# A minibinder for a DUF3828 domain-containing protein

The target is a DUF3828 domain-containing protein from Arenimonas.

Target sequence: MLLATALLAAALPAMADNAILRLRQFLDAHGRQDGLPKGAEAVAIAPHLSAALNAAIESARAEQAAFVRDNPGEKPPYIEGKLFTSVLFEPFTAYAPVMPAGGCPAPRCVIRVDFVDAASSPDVAWHDEYVLVLEDDRWRIDDVHFRGGFDFGNHGSLRASLPAPVAR

Starting minibinder: MKRREEAKERALGFYKKDDKEKKKEVIEKAKEKAIRKAKEKGGEDIEIEKIEFSEWKNVDDEEMVSVLVTAKYYRWVDEDEEEQ

The predicted pose of the binder on its target:
């Protein structure tokens, strides 16, 4: 009598998207973005963002364009400073995402990212929280909650600092 | 057509509240950073417009000061072309 040894083959889902990996790809390439993205920057950044966040950025660009048209010679809104993190005028030199204790269940995940500016003495450290949403089977950034608390920094959230989407 | 527009560039520095020697060094480095950023953007007639300070505590609970330096400068821009 032969005992059949059954091999349990775990069939892994082939196409599950990785929220931490998407966030790292975004921060490496675009985390230091100054101001509203334009031209080639906007094209490169857009796939990383949710439809709602892209629409808010488009509304901000439209507002900026209208301001420049209506107020020549005045400083337009949204022109300077880091768009995606608390510290406005200096780039972070390193970052580390913190895996949420429960993982990243679809359709929404909030990921803490610890940042360092090691160009300062001592090092300056802060964190922000990145809200990711699953759209079209890809994790995309929907908002950034700014947690640095600096007077000379971004406050609240990225979505709250941008205008609501306007005319289509 | 070209026109001359006023612009601003900003830089931050950080130092421990109790370190008076570091304070002077950090402020001067922040000024140099703001000026360098303005030059990199083609700025002319660069001047330090203001210096602002804010207190905070770092992750080690140490009293820190942030210094924000604003440099004012002028650059030539084409009306329909961004940044040149």
């Amino acid at each position: 009598m032969l005992l059949a040894t059954a091999l349990l083959a775990a069939a892994l889902p082939a196409m599950a998207d990785n929220a931490i990996l998407r966030l790292r790809q975004f921060l490496d390439a675009h985390g230091r973005q100054d101001g509203l993205p334009k031209g080639a920057e906007a094209v490169a950044i857009a796939p990383h963002l949710s439809a709602a966040l892209n629409a808010a950025i488009e509304s901000a660009r439209a507002e900026q364009a209208a301001f420049v048209r209506d107020n020549p010679g005045e400083k337009p809104p949204y022109i300077e400073g880091k768009l995606f993190t608390s510290v406005l005028f200096e780039p972070f030199t390193a970052y580390a995402p913190v895996m949420p204790a429960g993982g990243c269940p679809a359709p929404r995940c909030v990921i803490r990212v610890d940042f360092v500016d090691a160009a300062s003495s001592p090092d300056v450290a802060w964190h922000d929280e990145y809200v990711l949403v699953l759209e079209d089977d890809r994790w995309r950034i929907d908002d950034v909650h700014f947690r640095g608390g600096f007077d000379f920094g971004n406050h609240g959230s990225l979505r709250a600092s941008l205008p609501a989407p306007v005319a289509r | 057509m070209k026109r001359r527009e006023e612009a601003k560039e900003r830089a931050l520095g950080f130092y421990k509240k109790d370190d008076k020697e570091k304070k002077k060094e950090v402020i001067e480095k922040a000024k140099e950073k703001a000026i360098r950023k303005a030059k990199e953007k083609g700025g002319e007639d660069i001047e330090i417009e203001k210096i602002e300070f804010s207190e905070w505590k770092n992750v080690d609970d140490e009293e820190m000061v942030s210094v924000l330096v604003t440099a004012k400068y002028y650059r030539w821009v084409d009306e329909d072309e961004e940044e040149q």

Nothing here has been measured at the bench: the structures and all effects on binding are a model's predictions.

## The binder's sheet face

Trial 1 pairs F14I, in the binder's first strand, with K41R in its helix, and is predicted to weaken binding. In the starting design, F14 rests against the target's V124, while K41 has no lasting partner. The variant cannot be placed reliably on the target, so there are no new contacts to read. A shorter, branched isoleucine may cover V124 less well than a ring does, though K41R could share the blame.

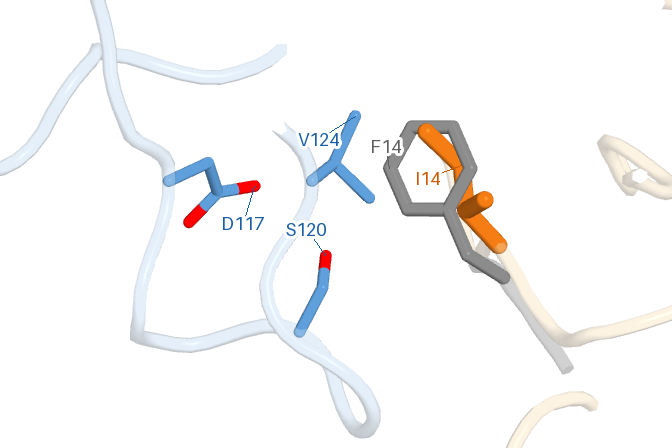
Binder replacement F14I near the target's D117, S120 and V124, with the old side chain in gray, the new one in orange and target residues in blue. In every panel, a dashed line is a polar contact in that particular model; the text goes by what most predictions agree on, which may be fewer bonds.

Trial 2 combines F14S with E52T in the second strand, and this variant is less likely to bind, by the model. Its position on the target is again uncertain. Serine offers almost no nonpolar surface to the target's V124, and threonine may not reach the target's F152, against which the binder's E52 lies. Either loss could matter, and the starting design remains the running best.

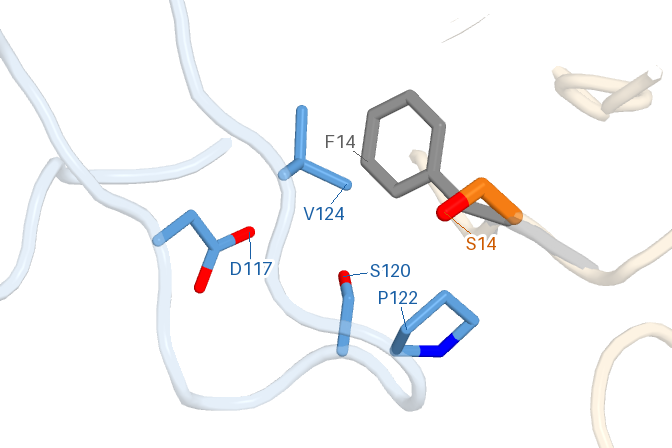
Binder replacement F14S, with the variant laid onto the earlier design's pose, near the target's D117, S120, P122 and V124.

In trial 3, A11Q and S54R together are predicted to be strongly deleterious. The binder's A11 only grazes the target's F89 and E90, whereas S54 hydrogen-bonds to the target's D151 and nestles against both D151 and F152. An arginine beside an aspartate looks attractive on paper, but the model finds no convincing way to dock the variant. Both replacements add bulk, so crowding at one or both sites is a reasonable guess.

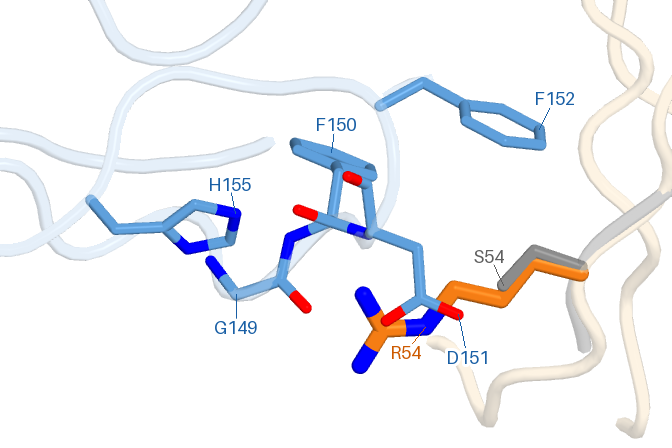
Binder replacement S54R, with the variant laid onto the earlier design's pose, near the target's G149, F150, D151, F152 and H155.

## Around the target's F89 and E90, and out to the rim

Trial 4 introduces R10F in the first strand and K37R in the helix, a pair predicted to strengthen binding. The binder's R10 lies on the target's F89 and forms a salt bridge with E80, but it also brings a positive charge close to the target's K75. Phenylalanine gives up the bridge and removes that likely repulsion, while lying against both E80 and F89. R37 does what K37 did, hydrogen-bonding to the target's F89 backbone and pairing with E90.

The visible change is at position 10, but arginine may also hold its partners better than lysine, so the credit cannot be divided. Both replacements are carried forward in the new running best.

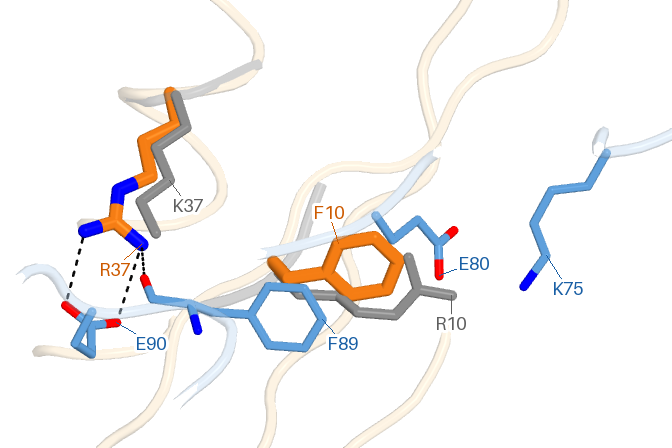
Binder replacements R10F and K37R with the target's K75, E80, F89 and E90.

Trial 5, E55Q in the second strand, is predicted to be neutral. The binder's E55 has no steady contact, and glutamine merely brushes the target's D151. Removing a negative charge near an aspartate might have helped, but this side chain seems too peripheral for its charge to count. E55 stays.

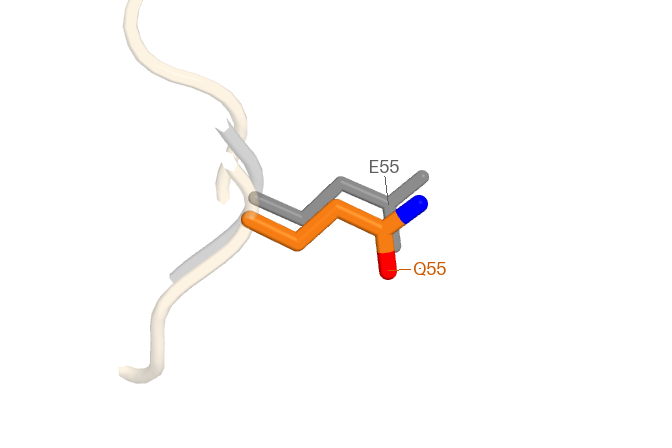
Binder replacement E55Q, with no target residue close enough to be drawn.

F10I, in trial 6, is predicted to diminish binding. Isoleucine still meets the target's F89 but loses the contact that phenylalanine makes with E80. Being hydrophobic is apparently not enough at binder position 10: the reach and flat face of a ring seem to matter, and F10 is retained.

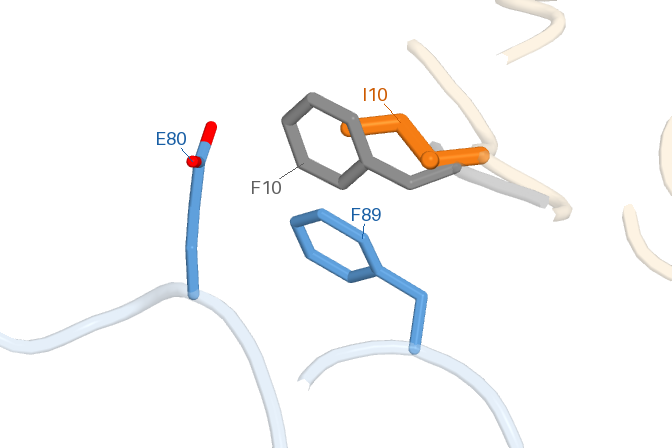
Binder replacement F10I with the target's E80 and F89.

Trial 7 makes D60E in a binder loop, with no predicted effect on binding. Neither residue engages the target in any lasting way. The replacement keeps the charge and adds a methylene away from the interface, and it is not taken up.

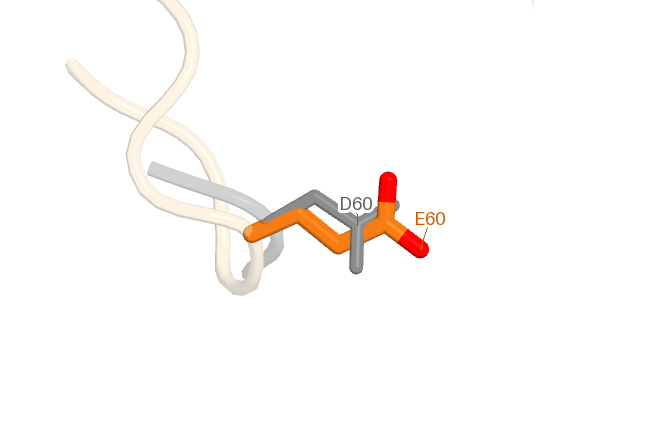
Binder replacement D60E, which has no target residue near enough to draw.

With R37I in trial 8, the binder is far less likely to bind, by the model. R37 reaches from the helix to form a salt bridge with the target's E90 and a hydrogen bond to the F89 backbone. An isoleucine side chain can do neither, and the variant has no dependable docked position. Since lysine and arginine both make these interactions, the likely requirement is a long, positively charged hydrogen-bond donor.

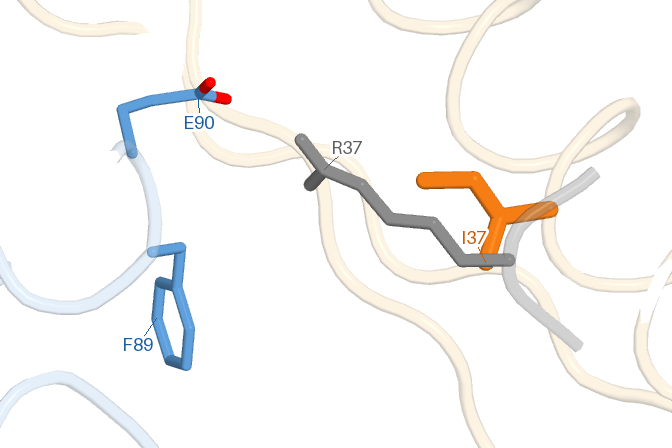
Binder replacement R37I with the target's F89 and E90.

## The S121 loop and the target's backbone

Trial 9 tests K22L, also in the binder's helix, and is predicted to weaken binding. K22 hydrogen-bonds to the target's S121. Leucine has no side-chain donor and only skims the neighboring P122, and elsewhere the binder's V59 loses contact with the target's A125. The simplest reading is that a glancing nonpolar contact does not pay for the lost hydrogen bond, so K22 stays.

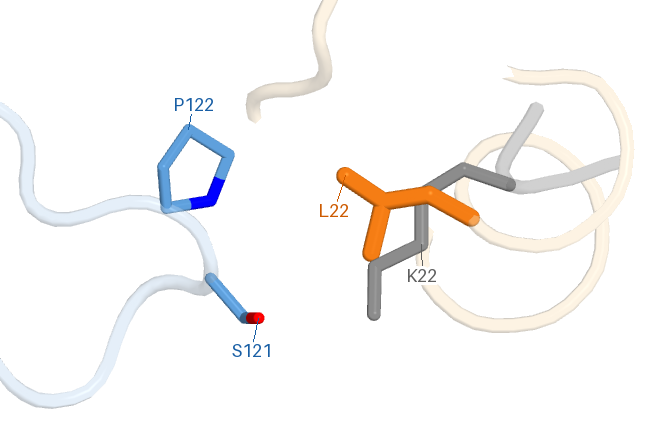
Binder replacement K22L with the target's S121 and P122.

Trial 10 joins L12Y in the first strand with V59L in a loop, and the combination is predicted to be deleterious. The binder's L12 sits against the target's F89, E90 and F152, with its main chain hydrogen-bonded to E90. Tyrosine keeps all of this, extends to V87 and L88, and hydrogen-bonds to the backbone of L88 and F152. The binder's L59 adds the target's W126 to the existing contact with A125.

These richer contacts do not explain the result. The ring may fit only with some strain, or L59 may be at fault, and neither replacement is kept.

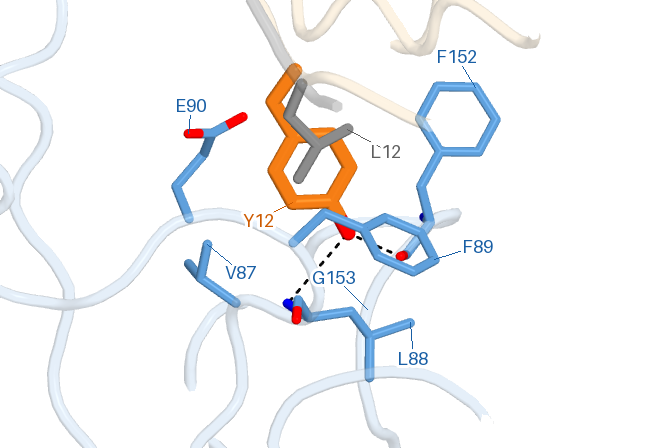
Binder replacement L12Y with the target's V87, L88, F89, E90, F152 and G153.

In trial 11, L12Q alone is predicted to boost binding. Glutamine preserves the main-chain hydrogen bond to the target's E90 and still lies against F89 and E90. In place of leucine's nonpolar contact with F152, it hydrogen-bonds to the backbone of both F89 and F152. Meanwhile the binder's V59 comes away from the target's A125, and its S66 from F152.

This site looks hydrophobic from its side chains, but it also presents backbone groups in need of partners. A slim amide probably satisfies them without the bulk of a tyrosine. Q12 joins F10 and R37 in the running best.

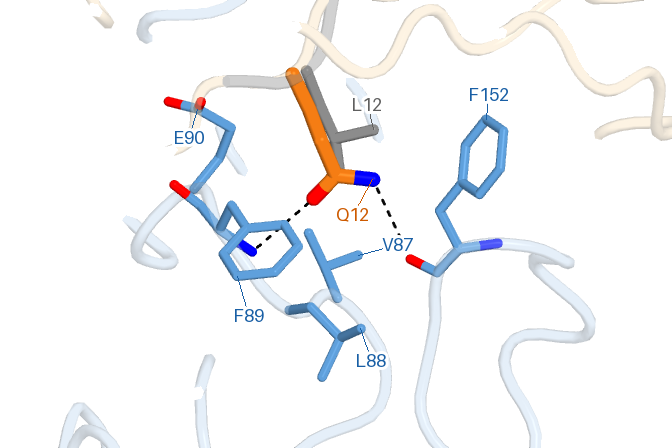
Binder replacement L12Q with the target's V87, L88, F89, E90 and F152.

## The sheet's margins and the F150 to F152 loop

Y73F, in the binder's third strand, is trial 12 and is predicted to leave binding essentially unchanged. Neither ring makes a steady contact with the target, so the hydroxyl has no evident role at the interface. The running best keeps Y73.

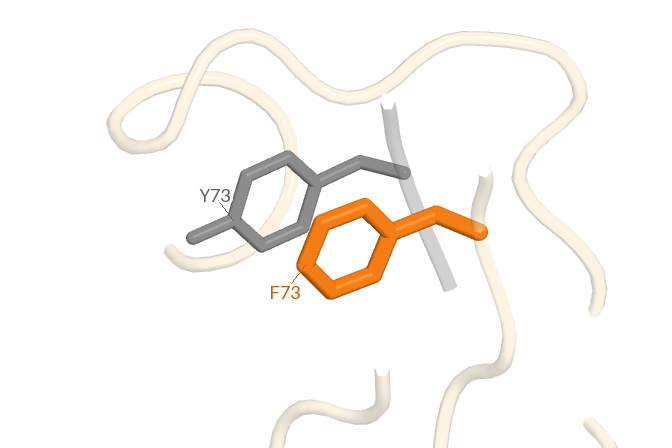
Binder replacement Y73F, with no target residue within drawing range.

Trial 13 makes F53M in the second strand, and the variant is about as likely to bind as the running best, by the model. Both side chains touch the target's F152 only lightly. The binder's V59 picks up contacts with the target's A125 and W126, with no net benefit. Given that trial 11 also did well without the A125 contact, it looks dispensable. F53 is left in place.

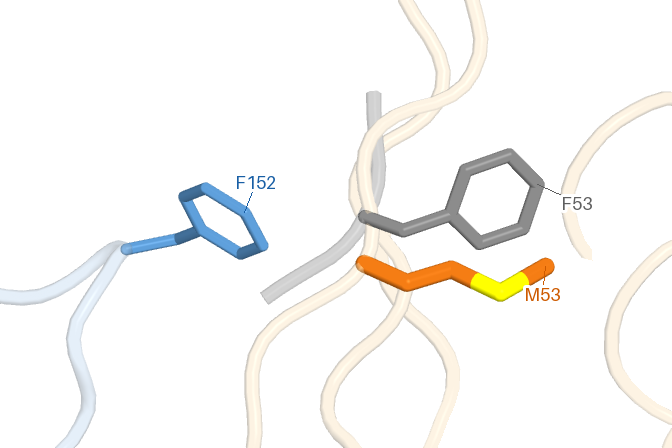
Binder replacement F53M with the target's F152.

Trial 14, Q12W, is predicted to weaken binding severely. The binder's Q12 hydrogen-bonds to the backbone of the target's F89 and F152, and with tryptophan there the model cannot settle on a bound arrangement. The rigid indole is probably too large for the space and unable to reproduce the amide's geometry. Nearby aromatic residues on the target are evidently no guarantee that another ring will fit.

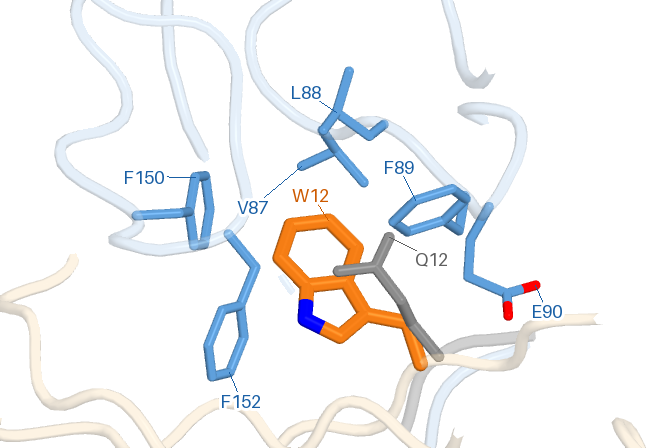
Binder replacement Q12W with the target's V87, L88, F89, E90, F150 and F152.

Q12R and S54R come together in trial 15 and are predicted to diminish binding sharply. With the target's E90 near one site and D151 near the other, both arginines might seem well placed, yet no reliable complex emerges. They replace compact residues that already make hydrogen bonds, Q12 to the target's backbone and S54 to D151. S54R was also part of the large predicted loss in trial 3, which makes it a suspect, although neither trial tests it alone.

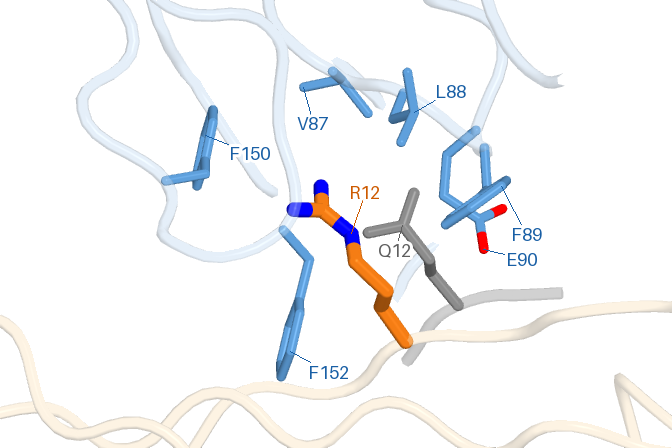
Binder replacement Q12R with the target's V87, L88, F89, E90, F150 and F152.

Trial 16 enlarges a first-strand ring with F10W, which is predicted to be neutral. Tryptophan lies against the target's E80 and F89 just as phenylalanine does. Unlike binder position 12, this site seems to have room for an indole, but the extra surface finds no new partner. F10 stays.

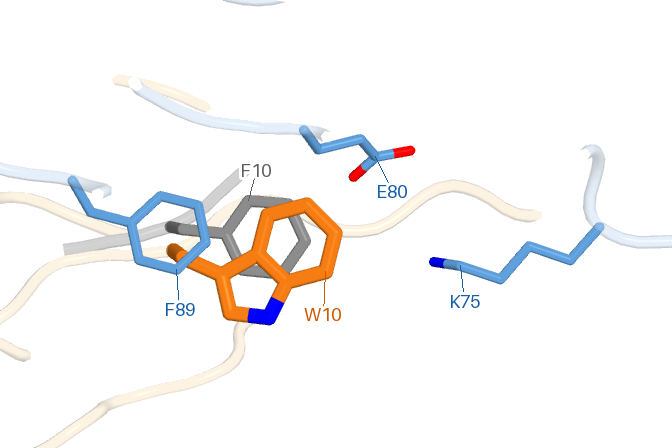
Binder replacement F10W with the target's K75, E80 and F89.

Trial 17 combines F14Y with Q84E at the binder's C-terminus, making binding less likely, by the model. In the running best, F14 contacts the target's F150 as well as V124, and tyrosine keeps both. Q84 has a faint contact with the target's K38, which glutamate loses despite its complementary charge. Such small differences do not really account for the outcome. The tyrosine hydroxyl may be costly to bury without a partner, but that cannot be separated from Q84E, and both are dropped.

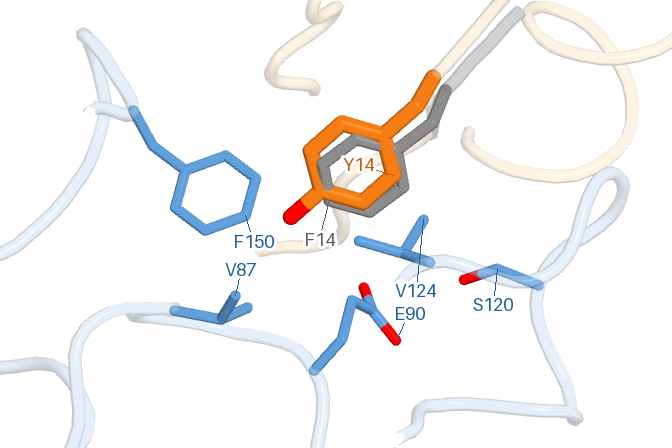
Binder replacement F14Y with the target's V87, E90, S120, V124 and F150.

In trial 18, S54G is predicted to strengthen binding. Glycine gives up serine's hydrogen bond to the target's D151 and retains only slight contact with D151 and F152. Next door, however, the binder's E55 gains a main-chain hydrogen bond to D151. Removing the side chain probably lets the second strand settle against the target's loop, which would also fit the poor predictions for both variants carrying R54. G54 is carried into the running best.

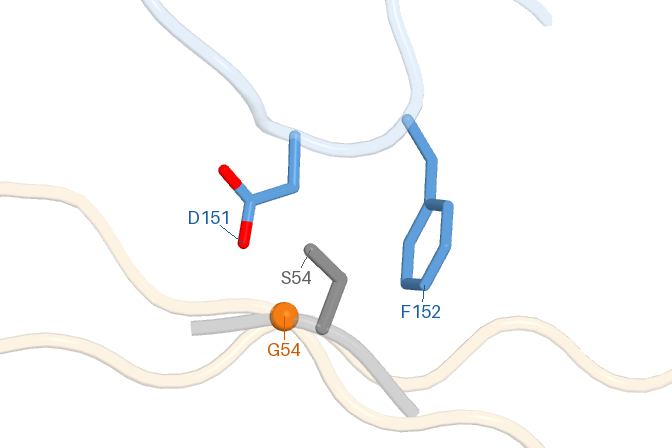
Binder replacement S54G with the target's D151 and F152.

## The interface as a whole

The best design overall carries R10F, L12Q, K37R and S54G. It is predicted to bind far more strongly than the starting design, and the model is confident of its interface.

Final minibinder: MKRREEAKEFAQGFYKKDDKEKKKEVIEKAKEKAIRRAKEKGGEDIEIEKIEFGEWKNVDDEEMVSVLVTAKYYRWVDEDEEEQ

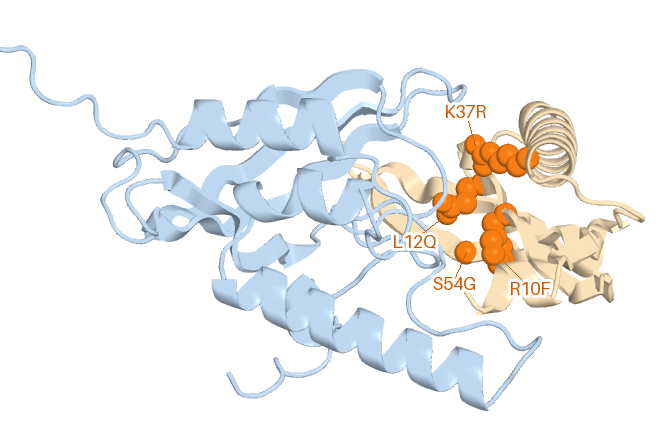
The whole final complex, with the target in pale blue, the binder in pale orange and the side chains that differ from the start as orange spheres.

The predictions favor a binder that covers the target's exposed nonpolar side chains while satisfying the loop backbone between them. Around the target's F89 and E90, they favor an aromatic ring at binder position 10, either phenylalanine or tryptophan, and a slim glutamine at 12 that reaches the backbone of F89 and F152. Position 37 needs a long, positive side chain for E90 and the F89 backbone, with the binder's K33 also pairing with E90.

Across the rest of the face, the binder's F14 and W56 cover the target's V124 and F150, its E52 and L68 lie against F152, and its K22 hydrogen-bonds to S121. W56, L68 and K33 were never varied, so their roles rest on the modelled contacts alone. Phenylalanine is the safest choice at 14, although every alternative came with a second replacement. At 54 the predictions favor glycine, which appears to let the neighboring main chain reach the target's D151.

They disfavor tryptophan at 12, isoleucine at 10, and aliphatic residues in place of the basic ones at 22 and 37. Bulk at 54 also looks risky, even with a complementary charge. The mild replacements at 53, 55, 60 and 73 make little predicted difference, and a longer list of contacts is not in itself a sign of a better design.